Mutations in a nanobody against ribosome-binding factor A

The target was ribosome-binding factor A from Buchnera aphidicola subsp. Baizongia pistaciae.

Target sequence: MQKLNRSFKISNEIKKKISWIICYQLCDPRLFNILISVSSVNLSRDFSYAKIYVSILNNKNISFKEILTILQNSSKHIRYLLAKGIFLRIIPTLHFCHDSSYVNGTKITNLINNVLYNK

Starting nanobody, numbered sequentially along the chain: QVQLQESGGGLVQAGGSLRLSCTYSGQDFSRYDGGWFRQAPGKERETVATIDSDGSDIQYADAVKGRFTISRDNAKDTVYLEMNSLKPEDTAVYYCASEDSYSDDYVIINWGQGTQVTVSS

Computed backbone of the complex, before any changes:
């Protein structure tokens, strides 16, 4: 499988699975009613690490930094749940990042579409 | 720092042909793998065709094999998708994408803005 195609398929599968885990399996009460979207996943070349870029459309009275801290503190549990639902030889260690590319207009449009698509 | 610009989309009748172009800028394109992806309304984005940095490794999705041809011209920093025998199910927004072939760090896929292809019956 070509590198770009392999990178796309693996990152997209991780993106969908982590979105599902955050939304339906993590069940953290501090995140209730917060719409968290995984906007992109960047993998290390050997797939041992993944940066998970997240965006929040309705963070209410909780800061984005607090949300990232909650996700990062849960990262081993999220990785465990990922391992149960995905067939990879190596399950990446997860690092959650803010999608700072919001200042780029094309990313905002894609984020809105991804949120609508994943509902 | 790679910037991608697609062109060549439009409306075409079933059985017709289109040629998409994707121009890379900002860095030496010969370092990058290229590809075409598409997303129809209500569907997930999917791979159409990929081509490695020197053009020697090419892959196609099963649905487009024999009808679509990917190619690249590194002198013009351009990747092409020649689409023949178009079907209504090929209707989608087509995206150009690239990946640095030589990066040892995180793999970053760069995306274009997309070009609409509509195939009418």
């Amino acid at each position: 499988m070509q590198k770009l195609n392999r990178s796309f398929k693996i990152s997209n599968e991780i993106k969908k699975k982590i979105s599902w885990i955050i939304c339906y399996q993590l069940c953290d009460p501090r995140l209730f009613n917060i719409l968290i979207s995984v906007s992109s996943v960047n993998l290390s070349r050997d797939f041992s690490y993944a940066k998970i870029y997240v965006s929040i459309l309705n963070n209410k009275n909780i800061s984005f930094k607090e949300i990232l801290t909650i996700l990062q503190n849960s990262s081993k549990h999220i990785r465990y749940l990922l391992a149960k639902g995905i067939f990879l030889r190596i399950i990446p260690t997860l690092h959650f990042c803010h999608d700072s590319s919001y200042v780029n207009g094309t990313k905002i449009t894609n984020l809105i579409n991804n949120v609508l698509y994943n509902k | 720092q790679v910037q991608l610009q697609e062109s060549g989309g439009g409306l075409v009748q079933a059985g017709g042909s289109l040629r998409l172009s994707c121009t890379y800028s900002g860095q030496d394109f010969s370092r990058y793998d290229g590809g075409w992806f598409r997303q129809a309304p209500g569907k997930e984005r999917e791979t159409v065709a990929t081509i490695d940095s020197d053009g020697s490794d090419i892959q196609y999705a099963d649905a487009v094999k024999g009808r679509f041809t990917i190619s690249r011209d590194n002198a013009k920093d351009t990747v092409y998708l020649e689409m023949n025998s178009l079907k209504p199910e090929d209707t989608a927004v087509y995206y150009c994408a690239s990946e640095d072939s030589y990066s040892d760090d995180y793999v970053i896929i760069n995306w274009g803005q997309g070009t609409q292809v509509t195939v009418s019956s």

All structures here were predicted, and every verdict on binding was computed from their interfaces rather than measured.

The first candidate took the starting nanobody as its template and changed Asp33 to Asn in CDR1 and Asp57 to Asn in CDR2. Asp33 had grazed target Lys3 and Leu4, and Asp57 had a backbone hydrogen bond with target Gln2. The predicted effect was negative. Those contacts survived, and Asn57 added packing against Gln2, so the contacts did not explain the result. Removing negative charge near Lys3 may have contributed.

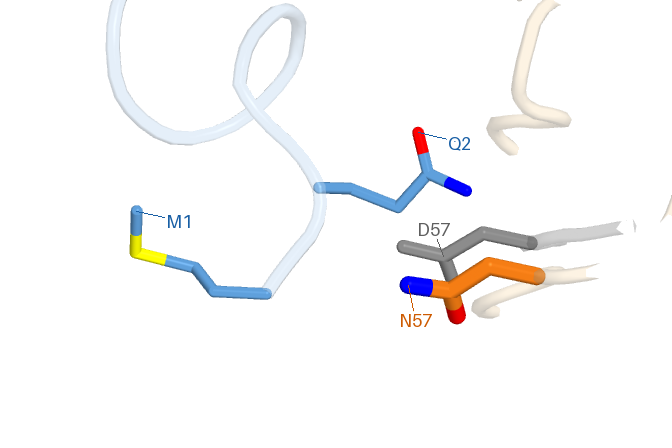
Asp57 to Asn beside target Met1 and Gln2, with the old side chain gray, the new one orange and target residues blue. Only one of the repeated predictions is pictured each time, with dashes for its possible hydrogen bonds; the text goes by what most predictions agree on, which may be fewer bonds.

The next candidate combined Ile51 to Asp in CDR2 with Ile108 to Met in CDR3. The isoleucines had lightly touched target Gln2 and Asn42, respectively. Together the mutations were predicted to impair binding. Met108 stayed marginal, Asp51 had no consistent target contact, and binder Gln59 stopped packing against target Met1. A charge at a normally inward-facing position may have disturbed CDR2, though neither mutation was tested alone.

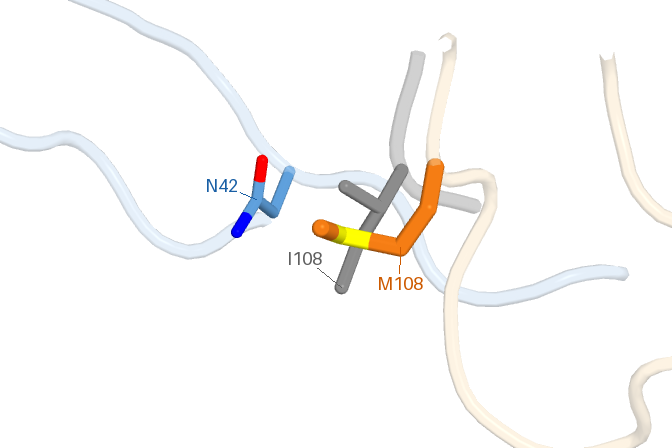
Ile108 to Met beside target Asn42.

Tyr106 to His altered a CDR3 residue that lay against target Asn42, Leu43, Ser44, Tyr49, Ala50 and Lys51. The predicted effect was strongly negative. Histidine made only a backbone hydrogen bond with target Arg45. Its smaller, more polar ring probably could not cover the target's strands as tyrosine had.

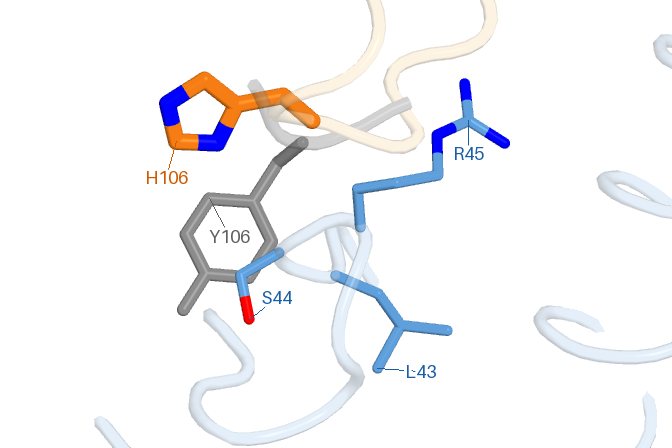
Tyr106 to His with target Leu43, Ser44 and Arg45.

Ser101 to Glu replaced a CDR3 residue that had a backbone hydrogen bond with target Lys3. This was predicted to impair binding. Glutamate lost that bond and only brushed target Arg45, so the longer side chain apparently found no salt bridge in compensation.

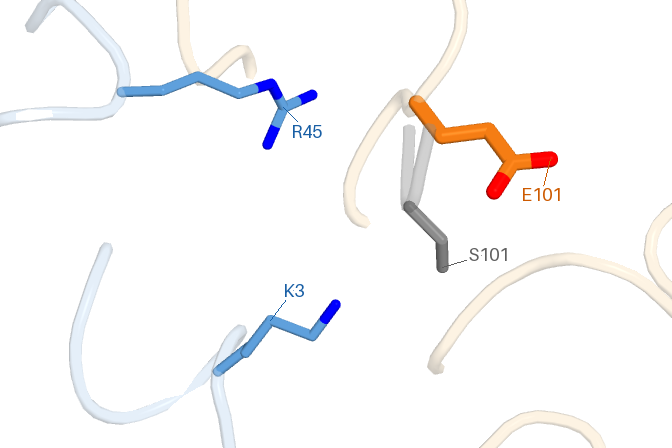
Ser101 to Glu with target Lys3 and Arg45.

Gly35 to Ile added a side chain in CDR1 where glycine had just reached target Leu4. The predicted effect was strongly negative, and the complex could not be modelled reliably. Glycine may have left room for Leu4 that isoleucine filled.

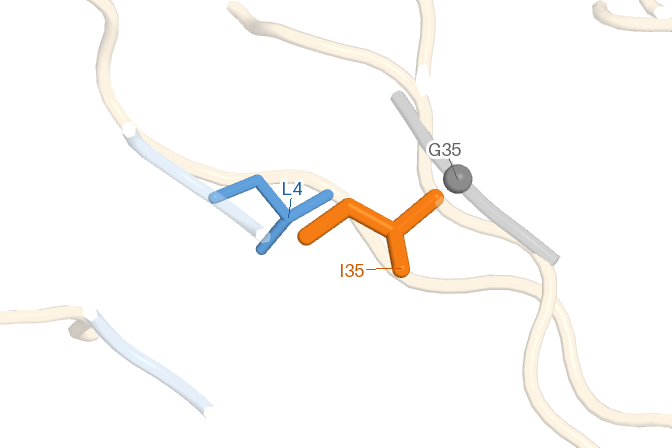
Gly35 to Ile beside target Leu4.

Tyr106 to Leu and Val107 to Glu came together in CDR3. Tyr106 had covered the target's strands, while Val107 had a main-chain hydrogen bond with target Leu43 and rested against target Arg45. The pair was predicted to impair binding severely, leaving no dependable binding geometry. Loss of the aromatic ring, a new charge at a packed position, or both could have been responsible.

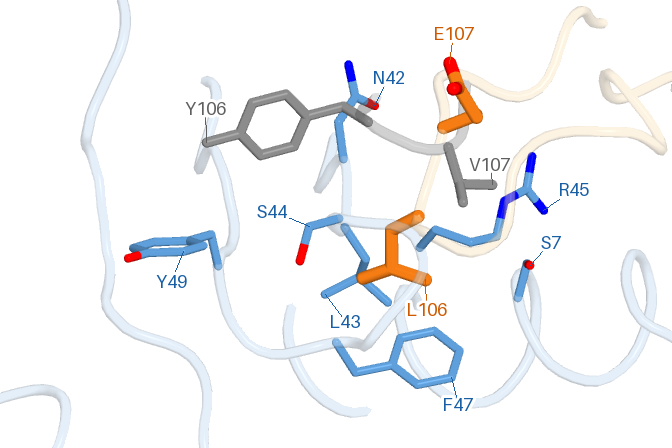
Tyr106 to Leu and Val107 to Glu near target Asn42, Leu43, Ser44, Arg45 and Tyr49.

Another CDR3 candidate paired Ser98 to Ile with Ser103 to Asp. Ser98 had grazed target Leu4, and Ser103 had a backbone hydrogen bond with target Arg45. Their joint predicted effect was negative. Ile98 still only grazed Leu4, and Asp103 lost the bond. Binder Asp52 and Glu99 gained hydrogen bonds to target Gln2 and Leu4, respectively, but binder Gln59 and Ser101 lost theirs to target Gln2 and Lys3, and binder Thr50 stopped packing against Leu4. The rearrangement seemed to cost more than it returned.

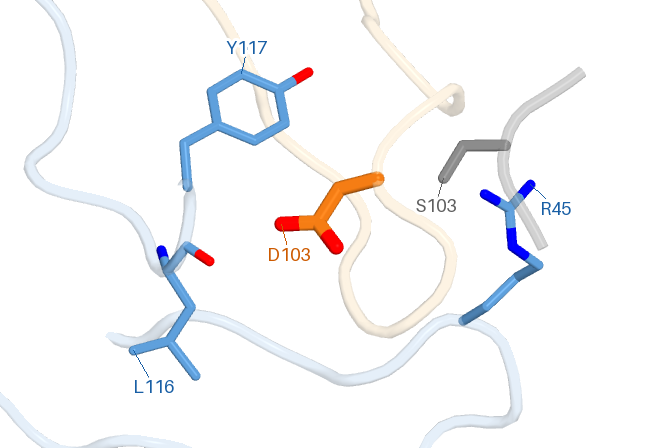
Ser103 to Asp with target Arg45, Leu116 and Tyr117.

Ile108 to Phe changed the CDR3 residue at the edge of target Asn42. It was predicted to impair binding greatly, and no credible complex emerged. So slight a contact did not explain the loss, although a rigid ring might have upset the loop's shape.

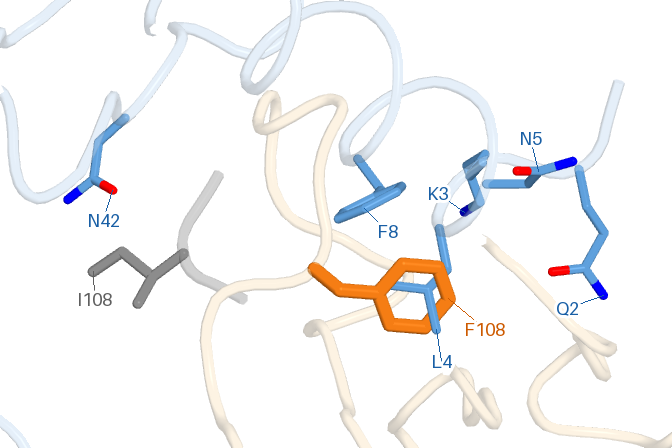
Ile108 to Phe with target residues including Leu4, Phe8 and Asn42.

Ile109 to Asn replaced a CDR3 side chain nestled against Leu4, Ser7 and Phe8 of the target helix. Here the predicted effect was strongly negative. The nanobody could not be placed with confidence, probably because a polar amide was a poor partner for leucine and phenylalanine.

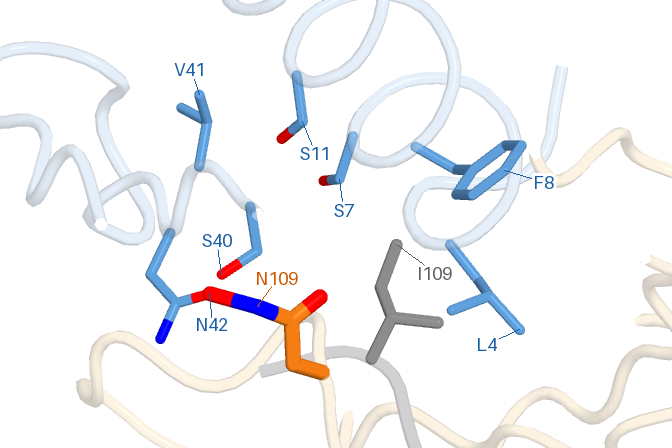
Ile109 to Asn with target residues including Leu4, Ser7 and Phe8.

Thr50 to Ile altered a CDR2 residue that hydrogen-bonded to target Gln2 and packed against Gln2, Leu4 and Asn5. The mutation was predicted to impair binding. Isoleucine kept the Leu4 and Asn5 contacts but let go of Gln2, and binder Gln59 lost its bond to the Gln2 backbone. The threonine hydroxyl likely helped position this end of the target.

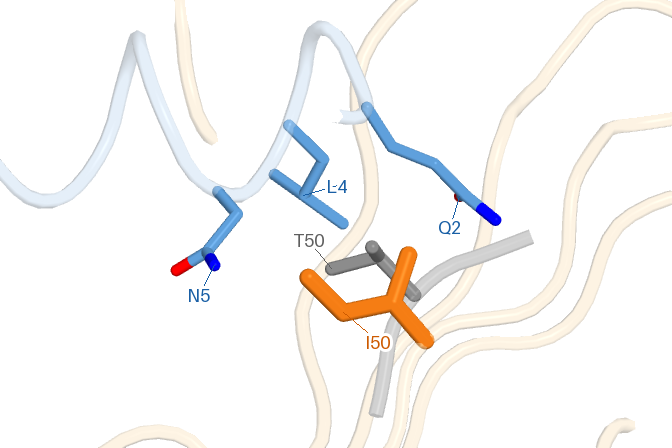
Thr50 to Ile with target Gln2, Leu4 and Asn5.

Still on the starting template, Ile51 to Leu in CDR2 was combined with Asp105 to Gly in CDR3. Ile51 had brushed target Gln2, and Asp105 had shared a main-chain hydrogen bond with target Arg45. The predicted effect was positive, and this candidate became the template. Leu51 made a backbone hydrogen bond with Gln2, and Gly105 kept the Arg45 bond, which needed no side chain. Binder Asp52 gained a hydrogen bond to Gln2 and binder Asp104 a salt bridge to target Lys51, while binder Ser101 and Ser103 lost their backbone bonds with target Lys3 and Arg45. Leucine may have settled CDR2 closer to Gln2, but this candidate alone could not separate the two mutations.

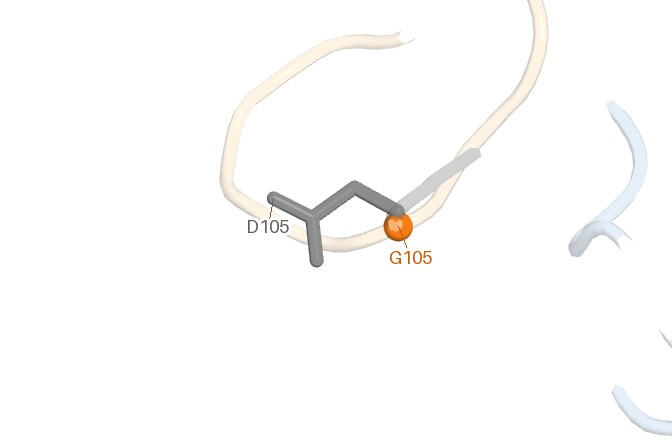
Asp105 to Gly, with no target residue near enough to be drawn.

Ile109 to His returned to the CDR3 position against target Leu4, Ser7 and Phe8. It was predicted to impair binding severely and gave no trustworthy complex. As with asparagine, a more polar side chain of different shape seemed unsuited to this hydrophobic patch.

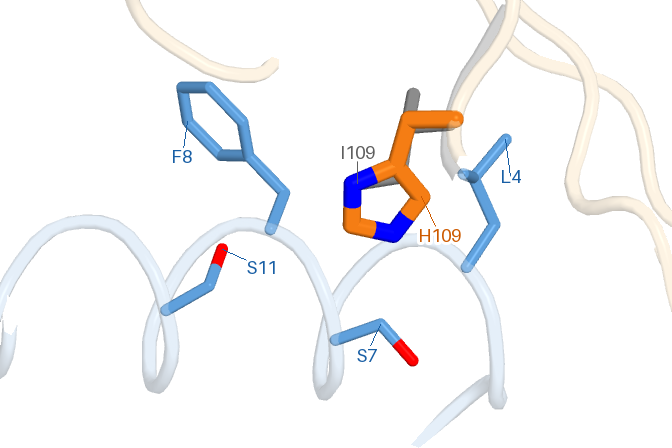
Ile109 to His with target Leu4, Ser7, Phe8 and Ser11.

Ala97 to Val enlarged a residue at the base of CDR3 that had only skimmed target Leu4. The predicted effect was strongly negative, with no reliable placement of the nanobody. As at binder position 35, there may have been too little room for a branched side chain.

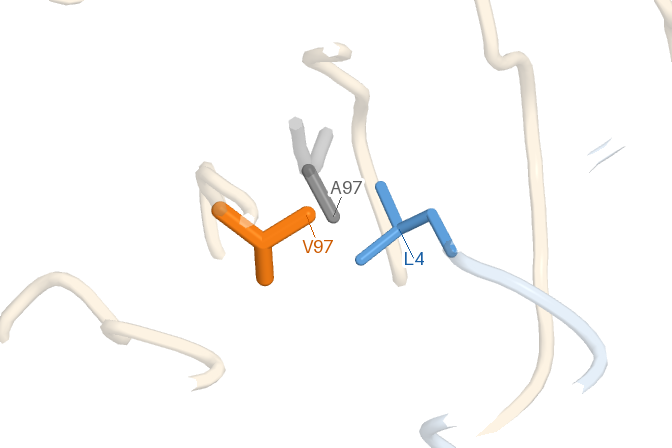
Ala97 to Val beside target Leu4.

Asp104 to Val replaced the CDR3 residue that formed the template's salt bridge with target Lys51. The mutation was predicted to improve binding and was carried into the template. Val104 had no consistent target contact, but binder Asp100 regained a backbone hydrogen bond with target Arg45, and binder Ser103 also bonded to that arginine. The benefit was probably indirect, through a loop shape that held Arg45 better.

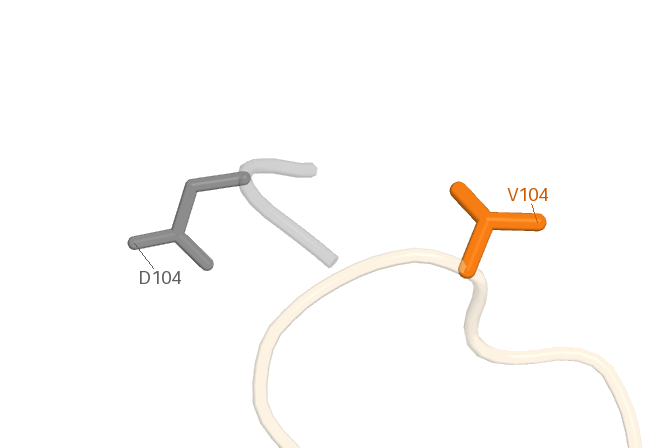
Asp104 to Val, with no target residue close enough to appear.

Tyr106 to His was tried again on this template, where tyrosine lay against target Asn42, Leu43, Tyr49, Ala50 and Lys51. Once more the predicted effect was strongly negative. Histidine only grazed target Leu43 and Ser44, and target Arg45 lost its salt bridge with binder Glu99 and its hydrogen bond with binder Ser103. This suggested that tyrosine also steadied the surrounding loop.

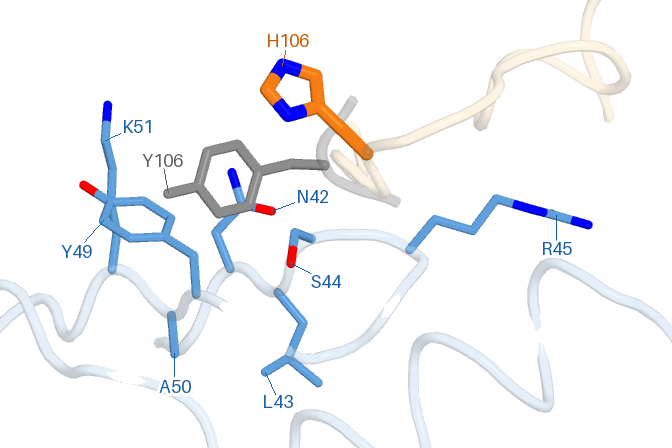
Tyr106 to His with target Asn42 through Arg45 and Tyr49 through Lys51.

Leu51 to Ile restored the original CDR2 residue where leucine had a backbone hydrogen bond with target Gln2. The reversal was predicted to impair binding, so leucine stayed. Isoleucine made no lasting target contact, and binder Asp33 and Asp52 lost their hydrogen bonds to Gln2. This isolated a contribution from Leu51, perhaps because branching farther from the backbone let neighboring residues gather around Gln2.

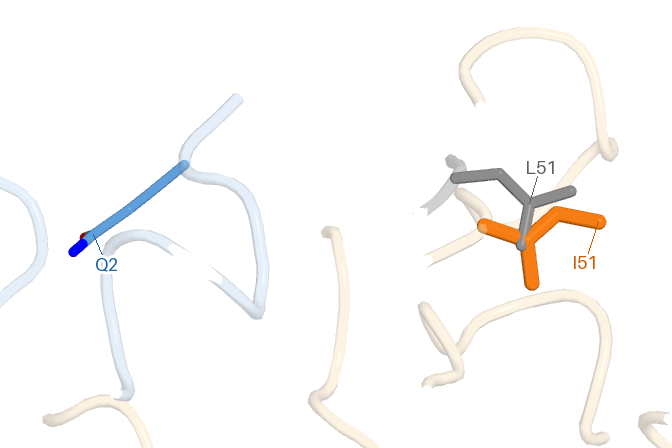
Leu51 to Ile beside target Gln2.

The best design carried Ile51 to Leu, Asp104 to Val and Asp105 to Gly. Together these were predicted to improve binding greatly over the start, although confidence in the modelled interface was only moderate.

Final nanobody sequence: QVQLQESGGGLVQAGGSLRLSCTYSGQDFSRYDGGWFRQAPGKERETVATLDSDGSDIQYADAVKGRFTISRDNAKDTVYLEMNSLKPEDTAVYYCASEDSYSVGYVIINWGQGTQVTVSS

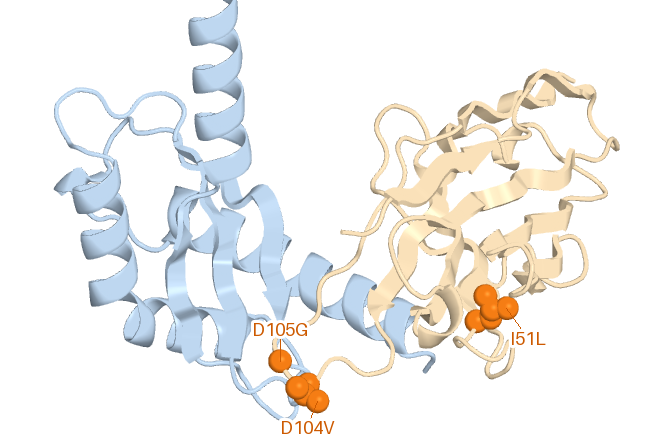
The whole final complex, with the target pale blue, the binder pale orange and side chains that differ from the start as orange spheres.

Overall, the predictions favored hydrophobic cover for target Leu4 and Phe8, supplied by binder Ile109 and Phe37, with Trp111 also against Phe8. On the target's strands they favored the large aromatic side chain of binder Tyr106, flanked by main-chain bonds from Gly105 and Val107. Target Arg45 was held by a salt bridge from binder Glu99 and hydrogen bonds from Asp100 and Ser103, and valine was preferred at binder position 104 even at the cost of a salt bridge. Around target Gln2, the preference was for polar side chains at binder Asp33, Thr50, Asp52 and Gln59, supported by leucine at position 51, with both aspartates also pairing with target Lys3.

In the binder, the predictions disfavored polar replacements for Ile109, histidine for Tyr106, branched residues at Gly35 or Ala97, phenylalanine at position 108 and loss of the Thr50 hydroxyl. No candidate that added an acidic residue was predicted to improve binding, despite the basic target residues nearby.